Reshaping a minibinder against a Bacillota iron chaperone

A tryptophan sits in a loop between strands of this Bacillota iron chaperone, offering a broad aromatic ring to anything that docks there. Nearby lie a second tryptophan, a patch of sheet and several polar loop residues. A 78-residue helical minibinder was modelled against this site. Every structure and binding outcome here came from computation rather than measurement.

The target sequence: METLEEFLVKMDNPDHRSRTREVLEWTEAAFPELEARIAWNQPVFTHHGTFIIGFSTSKKHLAAAPEPAGIDRFAGEITEAGYDYTKQLIRIPWGTPVDFSLLKKIIQFNIEDKADCETFWRK

The starting binder: HKSKKEREKIIEEAIEAAEKAGKKLKKALKKGKKGRKDAEAILQAFAKLLEEIKDNGEYSFRLHLIYSRYKFYYKQHQ

A model of the two together, with the target as the first chain:
Amino acid sequence: METLEEFLVKMDNPDHRSRTREVLEWTEAAFPELEARIAWNQPVFTHHGTFIIGFSTSKKHLAAAPEPAGIDRFAGEITEAGYDYTKQLIRIPWGTPVDFSLLKKIIQFNIEDKADCETFWRK
Amino acid sequence: HKSKKEREKIIEEAIEAAEKAGKKLKKALKKGKKGRKDAEAILQAFAKLLEEIKDNGEYSFRLHLIYSRYKFYYKQHQ
């Protein structure tokens, strides 16, 4: 089973790797109840078997995937933070600061909204 | 520089097509037994697309997110 460290060492750009490590370690520290794993070659965090948030990287940005509901709920704040988004991803440019207060709100929302969720995805 | 913009546009169009396929899958499943074969065919075509993709970055990840969500929806309607 691939680990978060194995994912990180595959990143060629050291600044992107450092930023991504910071976000992953922050997530583990802020939400110790989450279980981290690699799914679809990307870091994914679950809570009692349900998907909470995933992360991906590209040349332009770090991306967070909190399900469409997590994006829809916080779309205004995502825009105010200077981030673009798709239906699946919040895109945090490498040159833009990570808004950890926003990430905390999004993750906490998913944990609470999915507290009774018994399936991997929202119904 | 233009090539990258064209590539990004092609990727976004492919993602949109995948979402539309997922919506067609949901619509087929609402027809009950009559739509199950159509839904299964859509899911199988999607899975085949994922097997052919060599990318293991953001594009592949977005497609997997979409596929996994609609595969889950399909299983809920078995």

The binder met the target mainly through its third helix, with help from its first. Each variant was built on the current lead, initially this starting design, and compared with it.

Changing the binder's Glu58 to Gln, early in the third helix, was disfavored by the calculation. The glutamate had formed a salt bridge with the target's Arg91 and a hydrogen bond to His61. Glutamine gave up both, kept contact with Leu89 and hydrogen-bonded to Ser56 and the backbone of Thr57. The neutral amide found partners, but they apparently did not make up for those lost.

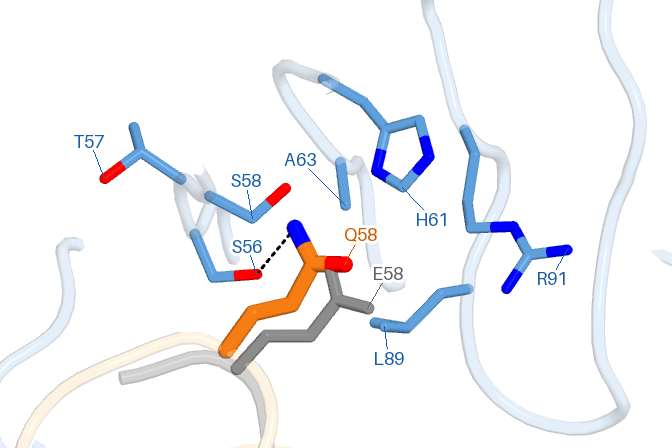
Glu58 to Gln near the target's Ser56, His61 and Arg91, with the old side chain gray, the new one orange and target residues blue. Each close-up shows one of several predicted models, with close polar atoms joined by dashes; some don't hold up in repeat predictions, and the text doesn't count them.

The calculation disfavored Glu19 to Gln combined with Phe72 to Ile. In the first helix, Glu19 had hydrogen-bonded to the target's Gln88, which glutamine only grazed. In the third, Phe72 had lain against the target's Thr119 and Trp121, while the smaller isoleucine reached only the tryptophan. The binder's Ser68 also lost its backbone hydrogen bond to Trp121. Either substitution could have been responsible.

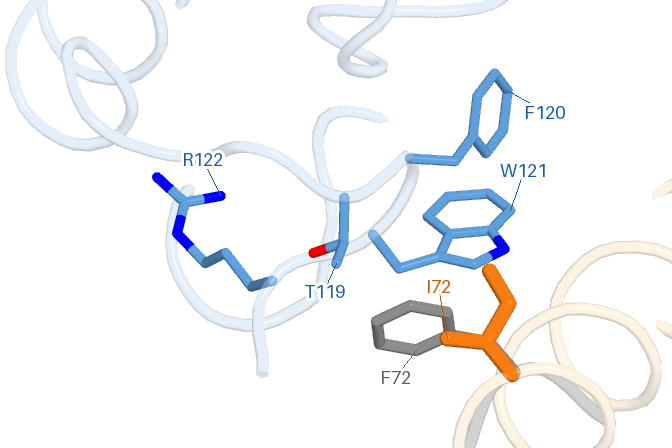
Phe72 to Ile beside the target's Thr119 and Trp121.

Leu65 to Phe, in the middle of the third helix, was strongly disfavored. The leucine had nestled against both target tryptophans, Trp40 and Trp121. With phenylalanine, no reliable binding arrangement emerged, suggesting that a large, rigid ring did not fit this space.

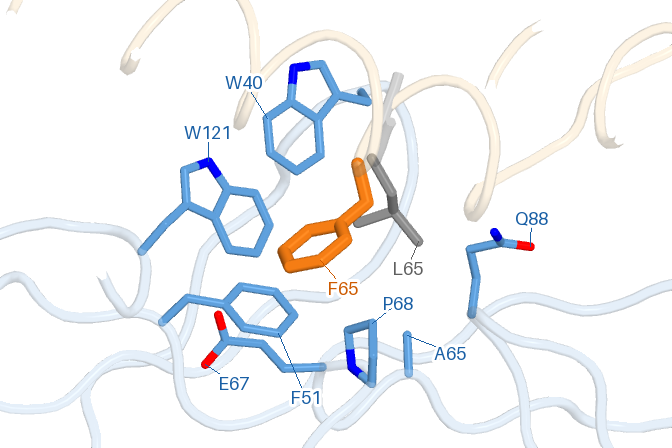
Leu65 to Phe, overlaid on the earlier design's pose, with the target's Trp40 and Trp121.

A variant pairing Ile15 to Thr with Arg69 to Trp was heavily disfavored. The binder's Ile15 had only brushed the target's Gln88, and Arg69 had made glancing contact with Pro68 and Trp121. The new complex could not be modelled with confidence, and those faint contacts do not explain why.

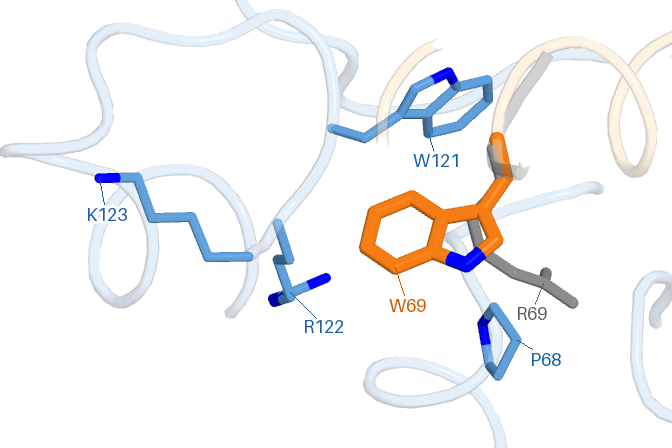
Arg69 to Trp, overlaid on the earlier design's pose, near the target's Pro68 and Trp121.

Trimming the binder's His64 to Ala was disfavored. Both side chains touched the target's Trp40, but with alanine the neighboring binder residue Phe61 no longer did. Also gone were the salt bridge from the binder's Glu8 to the target's Lys60 and the backbone hydrogen bond from the binder's Asn56 to the target's Gln42. The histidine may have helped seat the helix.

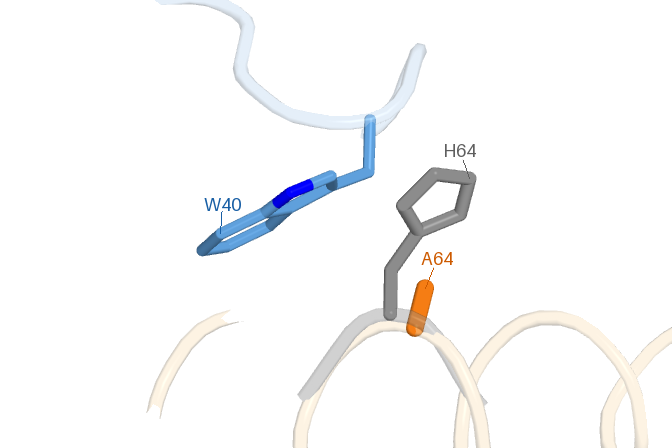
His64 to Ala against the target's Trp40.

When His64 to Phe came together with Ser68 to Leu, the calculation disfavored the result by a wide margin. The histidine had rested on the target's Trp40, while the serine had touched both tryptophans and hydrogen-bonded to Trp121. The variant had no dependable docked position. Leucine is bulkier than serine and lacks its hydroxyl, but its effect could not be separated from that of phenylalanine.

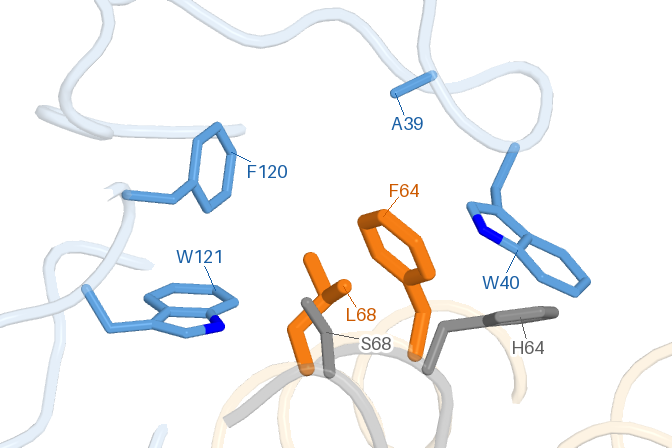
His64 to Phe and Ser68 to Leu beside the target's Trp40 and Trp121.

Gln76 to Arg, near the binder's C terminus, was disfavored. Old and new side chains alike barely reached the target's Lys123, though the binder's Ser68 lost its backbone hydrogen bond to Trp121. A positive charge near a lysine may have been unwelcome, but the contacts offered little explanation.

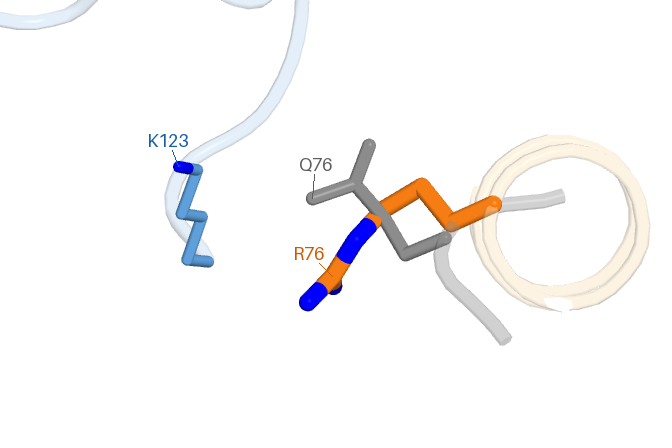
Gln76 to Arg near the target's Lys123.

Reversing a charge in the third helix, Arg62 to Glu, was favored by the calculation and became the current lead. The arginine had hydrogen-bonded to the target's Gln88 and leaned on Thr86 and Leu89, but sat near the equally positive Arg91. Glutamate touched Thr86, Gln88 and Leu89 and hydrogen-bonded to the threonine, while the binder's Tyr59 gained a hydrogen bond to the Trp40 backbone. Relief of the repulsion plausibly outweighed the losses, which included the salt bridge from the binder's Glu12 to Arg91 and the hydrogen bonds from its Asn56 to Gln42 and its Glu58 to His61.

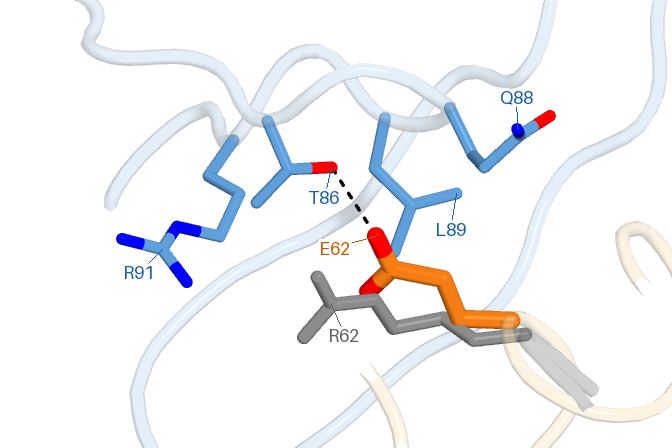
Arg62 to Glu among the target's Thr86, Gln88, Leu89 and Arg91.

The calculation favored Ser60 to Gly, and it was carried forward alongside Glu62. Neither residue at this third-helix position made steady contact with the target. Nearby, the binder's Asn56 hydrogen-bonded to the target's Asn41 and recovered its bond to Gln42, and Glu58 bonded to the target's Ser56. Tyr59 lost its new bond, and Glu62 its packing against Thr86. Glycine usually costs helix stability, but here it may have let the start of the helix settle differently.

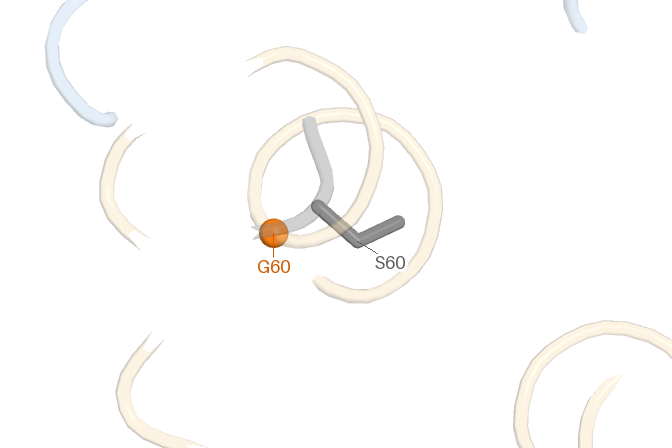
Ser60 to Gly, with no target residue close enough to be drawn.

Leu65 to Thr with Phe72 to Tyr was sharply disfavored. In the current lead, Leu65 reached the target's Phe51 as well as both tryptophans; the shorter, more polar threonine kept only the tryptophans. Tyrosine retained Trp121 but let go of Thr119 and Lys123. The binder's Glu58 traded its bond to the target's Ser56 for a salt bridge with Arg91. Thinner packing probably hurt, though neither substitution was tested alone.

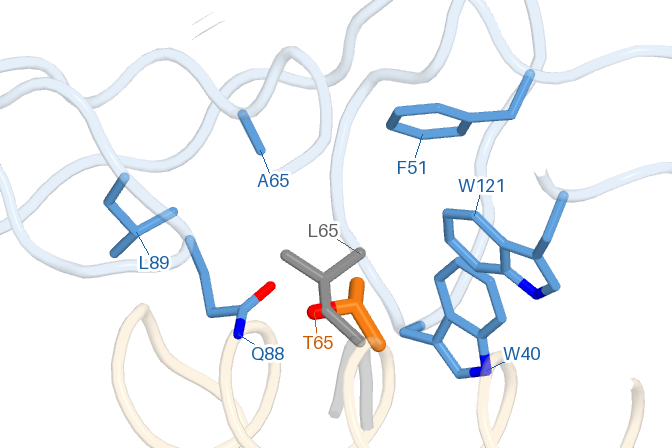
Leu65 to Thr near the target's Trp40, Phe51 and Trp121.

Replacing the binder's Phe61 with Leu was strongly disfavored. The ring had spread across the target's sheet, touching Gln42, Val44, Gly54, Ser56 and Ala65, with Trp40 and Leu89 alongside. Leucine yielded no trustworthy model of the complex. A target glycine leaves room that a flat ring can fill, so being hydrophobic was probably not enough.

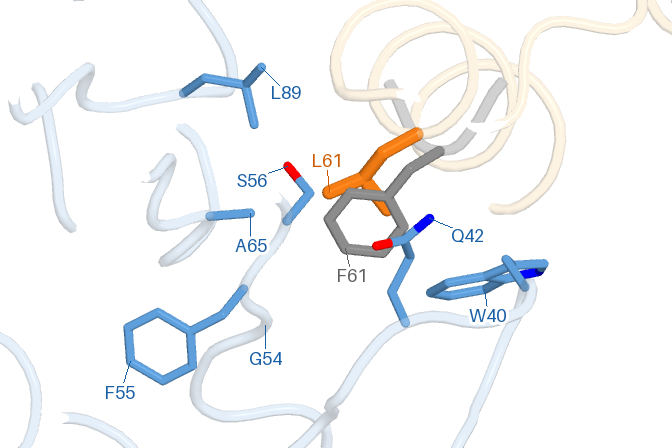
Phe61 to Leu among the target's Trp40, Gln42, Gly54, Ala65 and Leu89.

Lys4 to Asp and Leu29 to Val, made together in the first helix, were favored, and both joined the current lead. Neither position had lasting contact with the target before or after. The interface did not explain the gain, which may have come from the binder's own fold or charge.

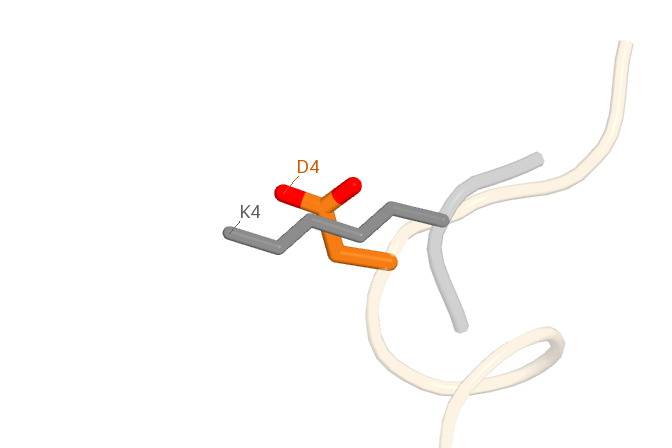
Lys4 to Asp, with no target residue close enough to be drawn.

The binder's Glu62 to Leu was disfavored by the calculation. Leucine still lay against the target's Gln88 and Leu89 but could not hydrogen-bond to Thr86. Elsewhere the binder's Arg69 gained a bond to Gln88, and Glu19 lost contact with Lys87. The position seemed to need more than packing.

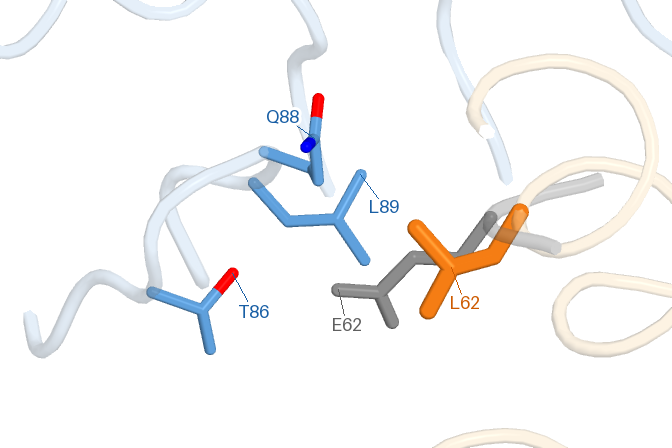
Glu62 to Leu beside the target's Thr86, Gln88 and Leu89.

Combining Leu65 to Arg with Phe72 to Ile was heavily disfavored. Leu65 had touched both target tryptophans, and Phe72 had spanned Thr119, Trp121 and Lys123, but the variant could not be placed reliably. A long, charged side chain in the leucine's snug space was a plausible cause, although the isoleucine may have contributed.

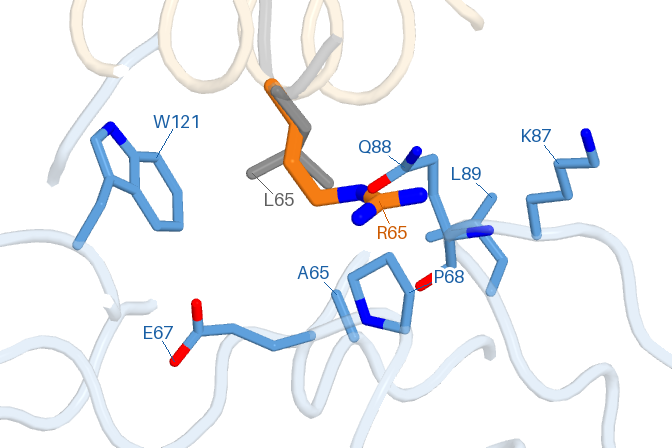
Leu65 to Arg, overlaid on the earlier design's pose, near the target's Ala65, Leu89 and Trp121.

The calculation strongly disfavored the binder's His64 to Tyr. The larger ring still rested on the target's Trp40, and Glu58 and Glu62 picked up packing against the target's Ser58 and Thr86, respectively. However, the binder's Asn56 lost its hold on Asn41 and Gln42. As with alanine, changing the histidine apparently disturbed the neighboring loop.

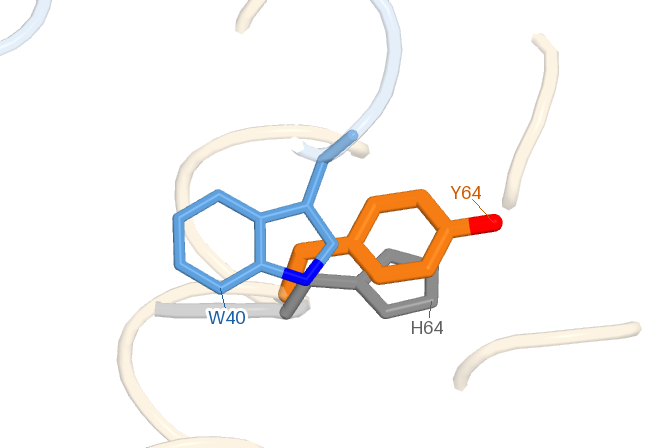
His64 to Tyr against the target's Trp40.

Glu62 to Gln in the binder was disfavored. Glutamine kept the hydrogen bond to the target's Thr86 and contact with Leu89, but slipped off Gln88, and the binder's Asn56 stopped packing against Asn41. Taken with arginine and leucine, this suggested that negative charge itself helped near the target's Arg91.

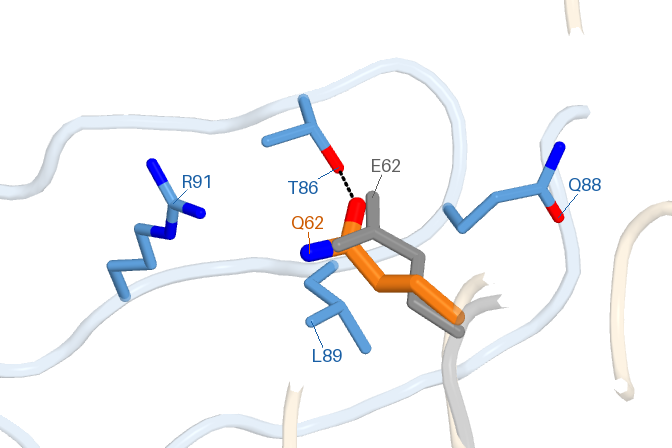
Glu62 to Gln near the target's Thr86, Gln88, Leu89 and Arg91.

The best design carried Lys4 to Asp, Leu29 to Val, Ser60 to Gly and Arg62 to Glu. The calculation strongly favored it over the start and modelled its interface with confidence.

Its sequence: HKSDKEREKIIEEAIEAAEKAGKKLKKAVKKGKKGRKDAEAILQAFAKLLEEIKDNGEYGFELHLIYSRYKFYYKQHQ

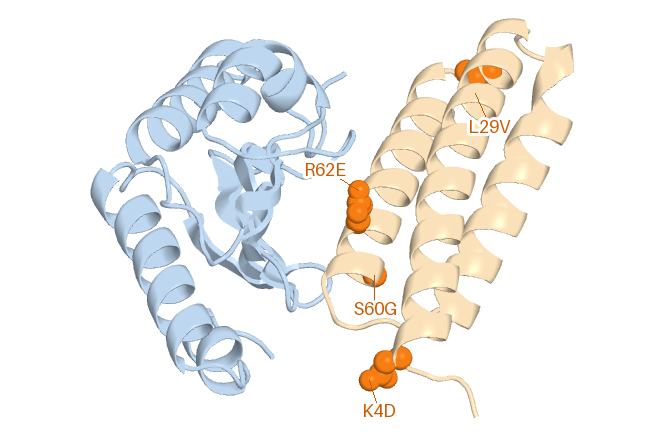
The final complex, with the target pale blue, the binder pale orange and side chains that differ from the start as orange spheres.

For this target, the predictions favored a helix anchored by the binder's aromatic Phe61 on the sheet and its medium-sized, aliphatic Leu65 against both tryptophans. They preferred histidine at binder position 64, on Trp40, to a smaller or larger residue. Ser68 and Phe72 lined Trp121 and looked worth keeping, though they were only changed in pairs.

Around that core, the predictions favored glutamates at binder positions 58 and 62, near the target's His61, Thr86 and Arg91, and glycine over serine at 60. Hydrogen bonds from the binder's Asn56 to Asn41 and Gln42, and from Glu19 to Gln88, completed the modelled interface. The changes to avoid were shrinking the ring at 61, adding bulk at 64 or 65, and placing positive charge beside the target's Arg91.